A leucine in a loop of the target, an acyltransferase from Pseudomonadota, stood out for having three framework side chains of the starting nanobody gathered against it. All structures and binding outcomes described here were predicted, and none was measured.

Target: TNVRHADVSLGKQVIVGSGSVILPGIKLYDGAAIGALSMVTKNCDAFGVYLGAPAKKIKERKRDLLNLELEIKN

Starting nanobody: DVQLVESGGGLVQPGGSLRLSCAASGDISNILADGWYRQAPGKQRELVATIYSDGSIQYADSVKGRFTISRDNAKNTVYLQMNSLRPEDTAVYYCNAFKRISDYLEVDYWGQGTLVTVSS

In silico complex, binder last:
Amino acid sequence: TNVRHADVSLGKQVIVGSGSVILPGIKLYDGAAIGALSMVTKNCDAFGVYLGAPAKKIKERKRDLLNLELEIKN
Amino acid sequence: DVQLVESGGGLVQPGGSLRLSCAASGDISNILADGWYRQAPGKQRELVATIYSDGSIQYADSVKGRFTISRDNAKNTVYLQMNSLRPEDTAVYYCNAFKRISDYLEVDYWGQGTLVTVSS
């Protein structure tokens, strides 16, 4: 019998570093960035930069990342 | 554009101590965190200790109380003091620098690794 499934949700422009683990049911909002070999145990704020096990928010990325994407499209 | 060089690894008996050094050079601006990781044969690389730019420190549960991470900003060097070593600590130890390279991107930089063998 499999464990009950809980999806991981990734927003736009999310970066997940190599070897990182994201627990079931976690949401990574738009622009979140996770460093290598992190363990993500809570939802990650939009444009938050996280590292560690458990992952800790240490910085924010510029929020105009999505606006930059829209400008490139037209 | 960041180079990391580990040193201080070697063969040590259980209960012994070693001090690892990680010298950073190149463009060392905007480093958000420095860390030590290790990889035993057949296992995934795992976090041992992180020192964040705000000075806070995180340790893996398996090393708390035995290992101490510290940073010498004048020498751009991060240390891992390893006491009460156990055979389970045998691994290649890697230093890492997590650096913001633009307003939109962070990158992990890795050293080549230094081998620590704990064996009687």

Numbering runs sequentially along each chain, and residues belong to the binder unless marked as the target's. That leucine, target L37, met Y37, R45 and W110. CDR2 lay along target L51 to I58, while CDR3 reached from target G35 and A36 to target K59, R61, K62 and beyond.

In trial 1, Y104K, E106D and D108M in CDR3 were expected to lower affinity sharply. Y104 had rested against target K62, D64, L65 and L68, E106 against target V49, and D108 had hydrogen-bonded to the backbone of target A36. The variant could not be placed reliably, and no single mutation could be blamed.

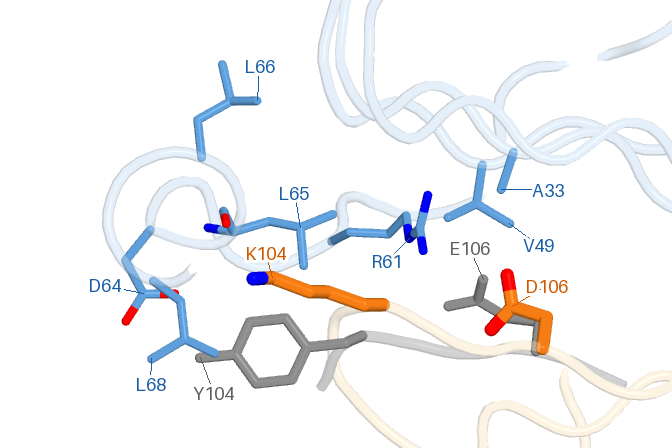
Y104K and E106D overlaid on the earlier pose, with old side chains gray, new ones orange and target residues, including V49, R61 and D64, blue. Here and below, any dashes link polar atoms that lie close in one sampled model; only those that persist from model to model count as bonds in the text.

When trial 2 made Y104K, V107R and D108M, predicted affinity was roughly preserved, and the starting design stayed. K104 kept only the backbone hydrogen bond to target R61, and residue 107 found no lasting partner either way. M108 traded a hydrogen bond for packing against target G35, A36 and L51, perhaps offsetting the lost tyrosine.

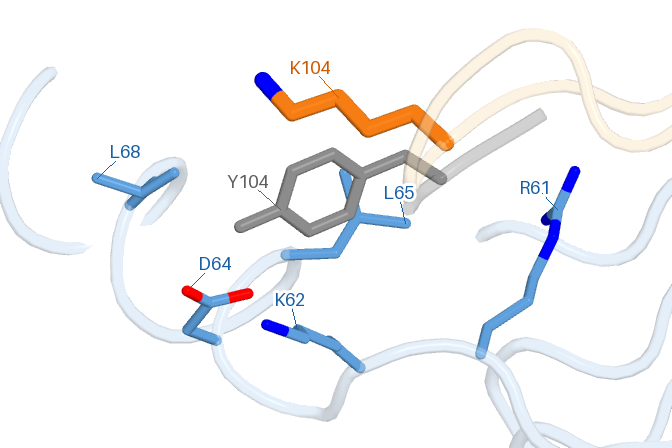
Y104K beside target R61, K62, D64, L65 and L68.

Following Y52R, F98L and D108Q in trial 3, the modelled complex showed severely impaired binding and no trustworthy pose. Y52 in CDR2 had leaned on target K56 and I58, and F98 in CDR3 had covered target G35, V49, L51 and I58. Removing both rings from this largely nonpolar patch may have been costly.

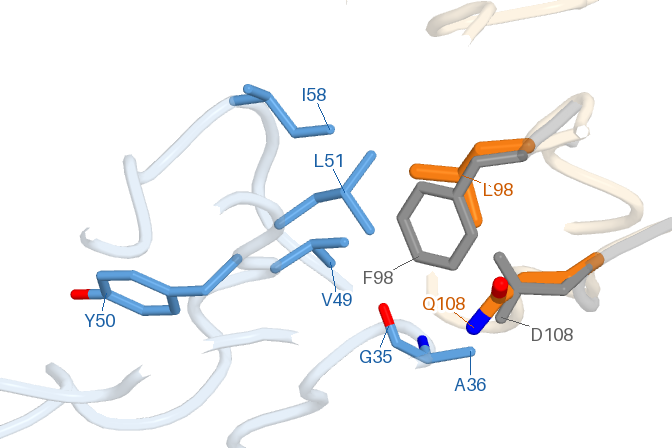
D108Q and F98L overlaid on the earlier pose, near target A36, V49, L51 and I58.

Trial 4's E106D and V107R were expected to lower affinity. The shorter D106 only grazed target V49, where glutamate had packed, and R107 gained no stable contact in return.

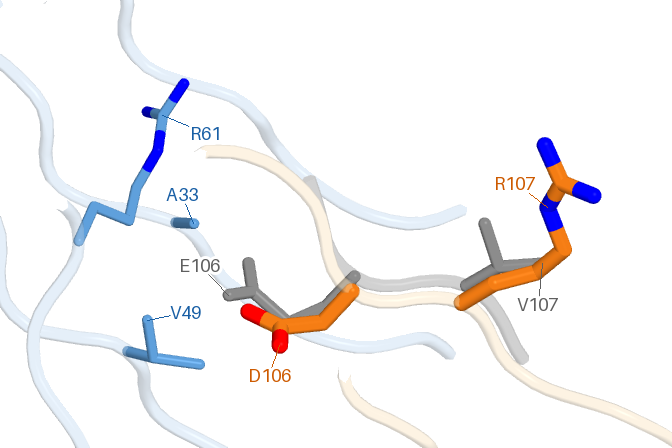
E106D and V107R with target A33, V49 and R61.

With Y52R and Y104F in trial 5, computed affinity fell steeply, and the pose became uncertain. Phenylalanine lacked the hydroxyl that likely bonded to target D64, while arginine would have brought positive charge near target K56. Either could have contributed.

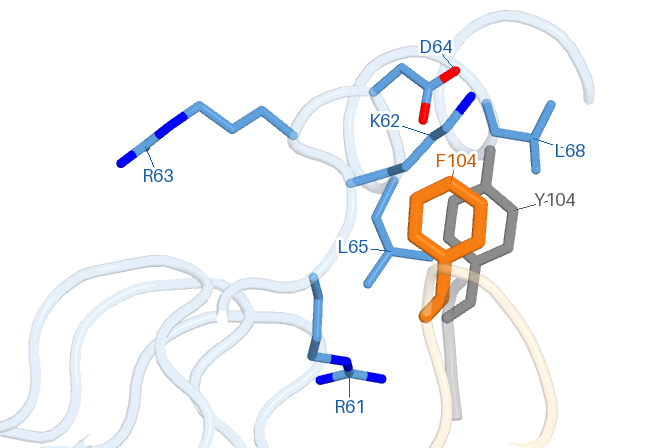
Y104F overlaid on the earlier pose, near target K62, D64 and L68.

Following R100S, Y104K and E106D in trial 6, the complex showed improved predicted binding, and this became the best design so far. R100 had held a like charge beside target K59, whereas S100 hydrogen-bonded to it. D106 formed salt bridges with target K59 and R61, and K104 formed one with target D64, although D103 lost its bridge to target K62 and D108 its grip on target A36. Better charge matching across the loop was the likely reason, with credit belonging to the set.

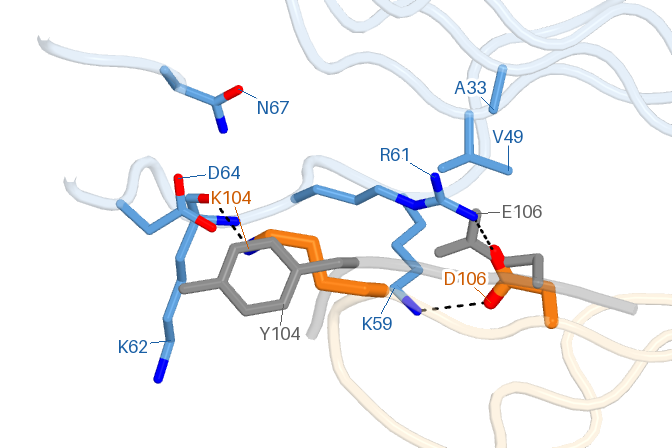
Y104K and E106D among target K59, R61, K62 and D64.

In trial 7, Q58W in CDR2 was expected to weaken that new design greatly. Glutamine had hydrogen-bonded to the backbone of target A53 and P54. No dependable pose emerged, but a bulky indole probably could not reproduce those bonds.

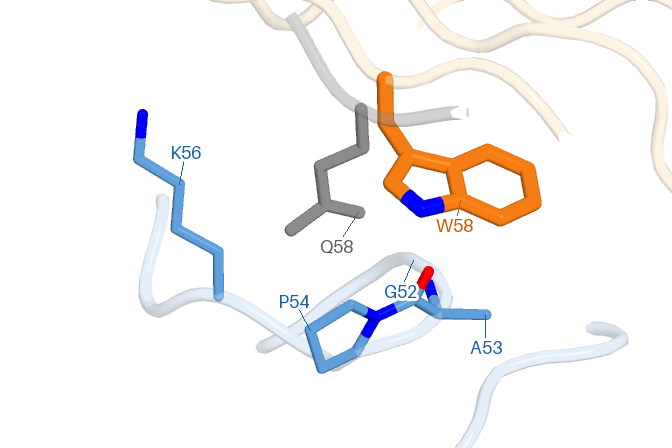
Q58W beside target G52, A53, P54 and K56.

When trial 8 introduced S56Q, S102A and D106T, predicted affinity plunged, leaving no credible pose. S56 had hydrogen-bonded to target K56, and the S102 backbone to target K59. Neutral threonine could not have kept D106's salt bridges, one plausible cost among the three changes.

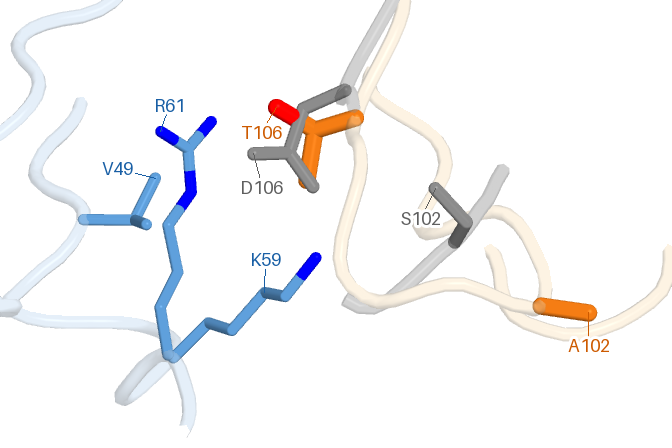
D106T and S102A overlaid on the earlier pose, near target V49, K59 and R61.

Following V107R alone in trial 9, the modelled complex showed improved binding, and the mutation was carried forward. Neither side chain touched the target consistently from this CDR3 position, so the contacts did not explain the gain.

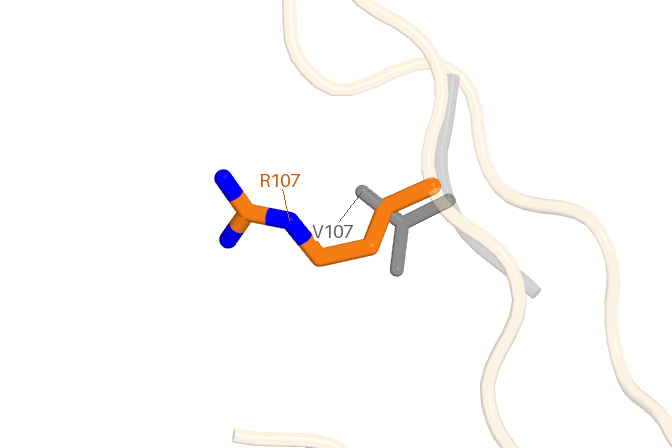
V107R, with no target residue near enough to draw.

Trial 10's Y52P was expected to lower affinity drastically. Tyrosine had hydrogen-bonded to the backbone of target L51 and packed against target K56 and I58. The variant had no reliable placement, and proline presumably gave up those contacts and may have distorted CDR2.

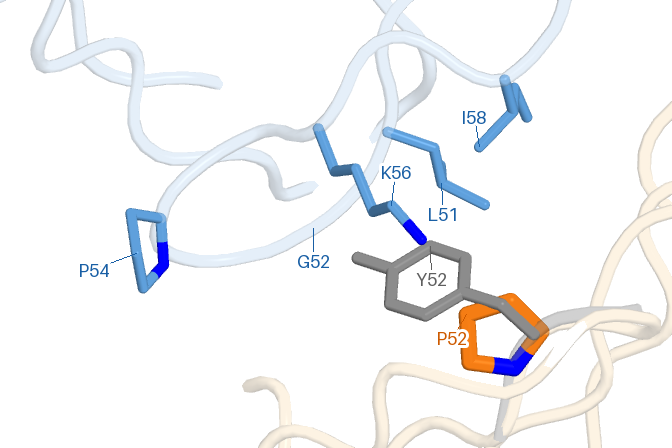
Y52P overlaid on the earlier pose, near target L51, K56 and I58.

With L105S in trial 11, computed affinity dropped a long way. Leucine had only brushed target K59 and R61, and serine still brushed the former. Nearby D103, however, lost its backbone hydrogen bonds to both, suggesting an indirect effect on the shape of CDR3.

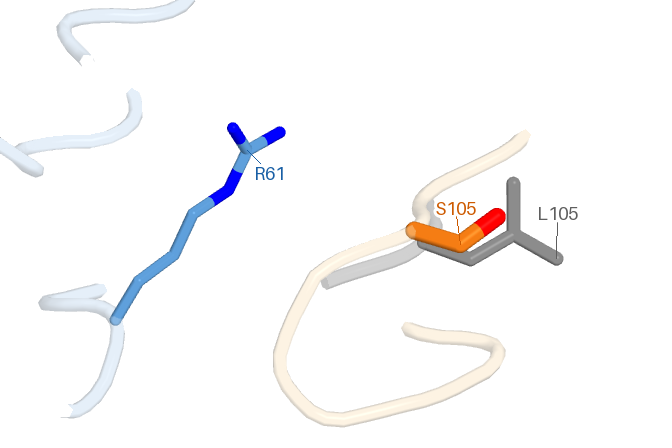
L105S beside target R61.

Following Q58V, S102Y and D106Y in trial 12, predicted binding was badly impaired, and the pose was unresolved. Valine could not supply Q58's hydrogen bonds, nor tyrosine D106's salt bridges, and two new rings may have crowded target K59.

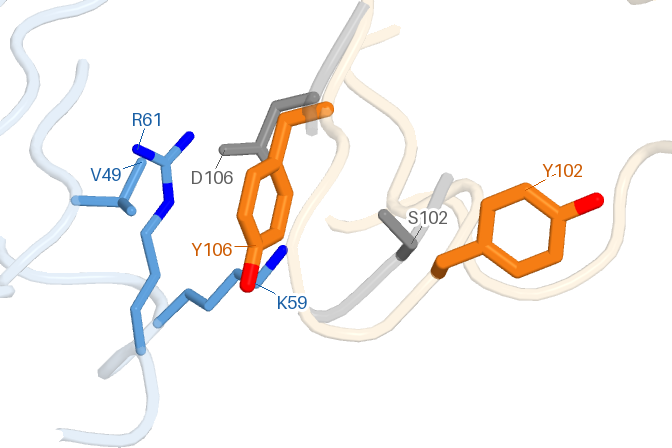
D106Y and S102Y overlaid on the earlier pose, near target V49, K59 and R61.

In trial 13, Y52W, F98D and L105N were expected to cut affinity heavily. No convincing pose remained. Aspartate seemed a poor substitute for F98 against target V49, L51 and I58, but the larger ring at 52 or the lost leucine could also have mattered.

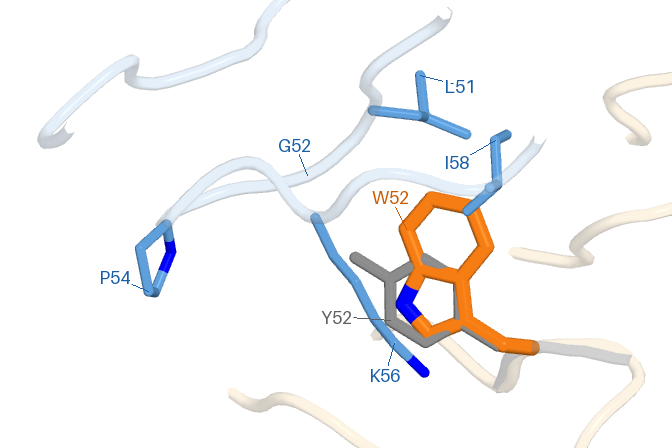
Y52W overlaid on the earlier pose, near target L51, K56 and I58.

When trial 14 made S56K in CDR2, predicted affinity declined. Serine's hydrogen bond to target K56 gave way to simple packing between two lysines, whose like charges probably added to the cost.

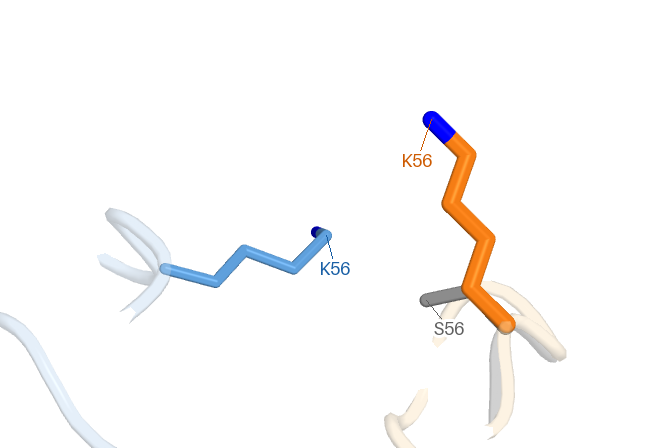
The binder's S56K beside target K56.

Following S56Q, D103E and L105Q in trial 15, the modelled complex showed much weaker binding and no settled pose. S56 had bonded to target K56 and D103 to target K59, R61 and K62, with L105 at the fringe. Longer side chains at 56 and 103 may have upset that spacing.

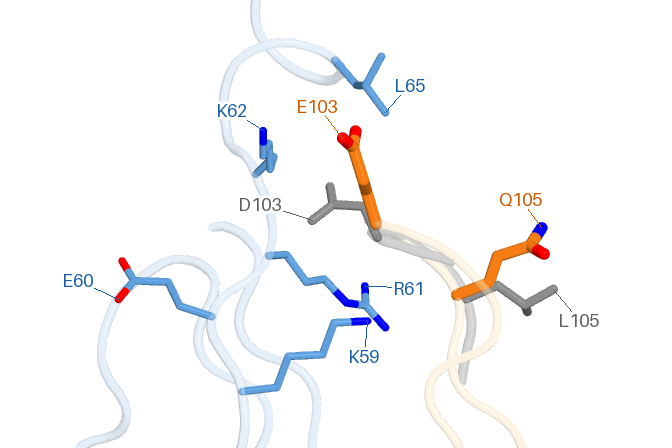
D103E and L105Q near target K59, R61 and K62.

Trial 16's L105S and D108M were expected to raise affinity, and both joined the best design so far. Where D108 had scarcely reached target A36, M108 packed against target G35, A36 and I72 and paired its backbone with target E71 and K73. S105 hydrogen-bonded to target K59 and E69, and F98 gained target L70, while D103 exchanged backbone bonds with target K59 and R61 for one with target K62. Since L105S alone had fared badly, methionine made the difference in this background, apparently by helping CDR3 engage the target's C-terminal strand.

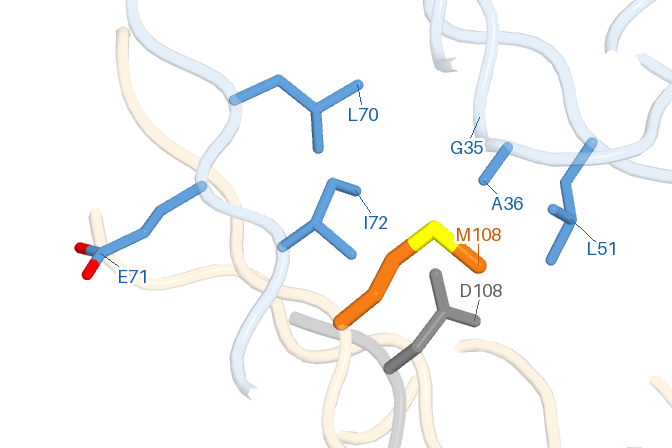
D108M among target G35, A36, L51, L70, E71 and I72.

With R107V and M108E in trial 17, computed affinity fell. R107 had by then acquired a salt bridge to target E71, whereas valine made no lasting contact. E108 bonded to the backbone of target A36 but lost methionine's packing and strand pairing, so both mutations plausibly loosened the hold on the target's tail.

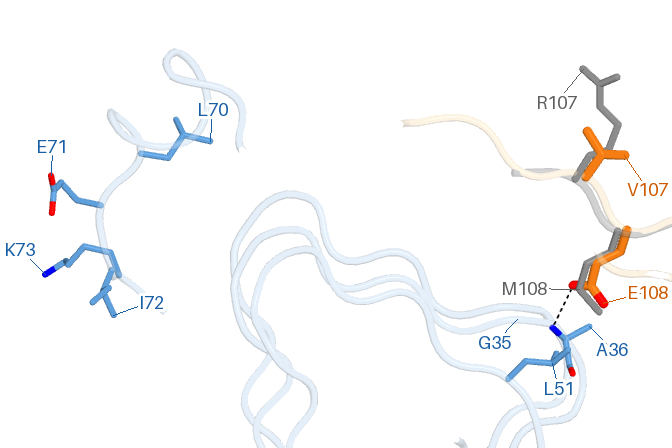
M108E and R107V near target A36, E71, I72 and K73.

Following D103E in trial 18, the complex showed greatly impaired predicted binding. Glutamate kept the same backbone bond and packing with target K62, while W110 lost target N74 and M108 gained target L51. These small shifts did not account for so large a loss.

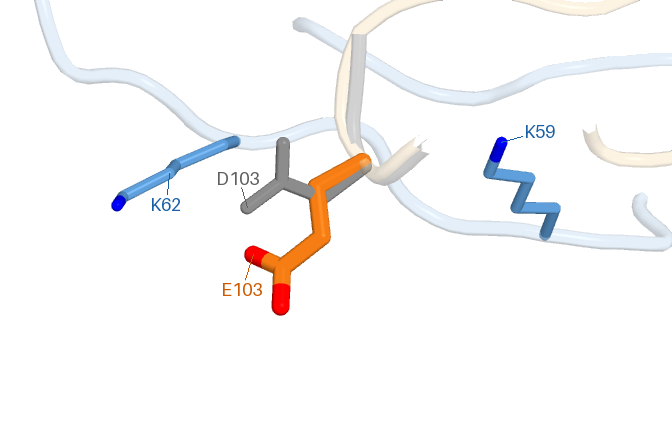
D103E beside target K59 and K62.

The best design overall came from trial 16. It carried R100S, Y104K, L105S, E106D, V107R and D108M, and was predicted to bind far better than the starting nanobody, with a confidently modelled interface.

Final nanobody: DVQLVESGGGLVQPGGSLRLSCAASGDISNILADGWYRQAPGKQRELVATIYSDGSIQYADSVKGRFTISRDNAKNTVYLQMNSLRPEDTAVYYCNAFKSISDKSDRMYWGQGTLVTVSS

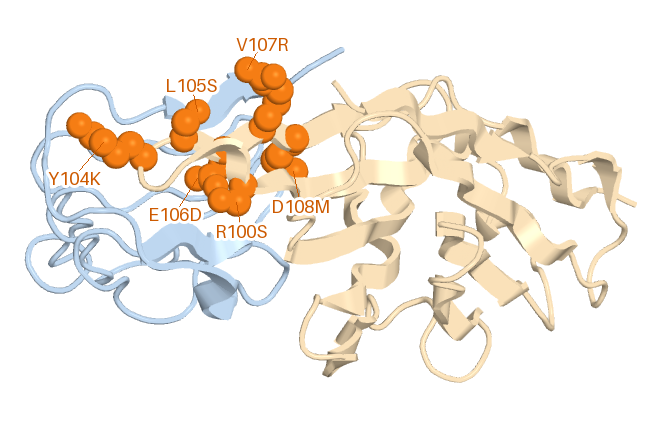
The whole final complex, with the target pale blue, the binder pale orange and side chains that differ from the start as orange spheres.

The predictions favored keeping aromatic Y52 and F98 over the nonpolar patch around target L51 and I58, with small, polar S56 beside target K56 and the Q58 amide against the target backbone. The framework contacts on target L37 and the salt bridge from D54 to target K56 persisted but were never tested.

In CDR3, they favored matched charges, mostly introduced in combination: a small neutral residue at 100 and aspartate at 106 by target K59 and R61, lysine at 104 by target D64, and arginine at 107 by target E71. Hydrophobic methionine at 108, together with serine at 105, accompanied backbone pairing along target E69 to K73. Position 103 preferred aspartate to the longer glutamate. The changes to avoid were proline at 52, lysine at 56, tryptophan at 58 and serine at 105 without M108.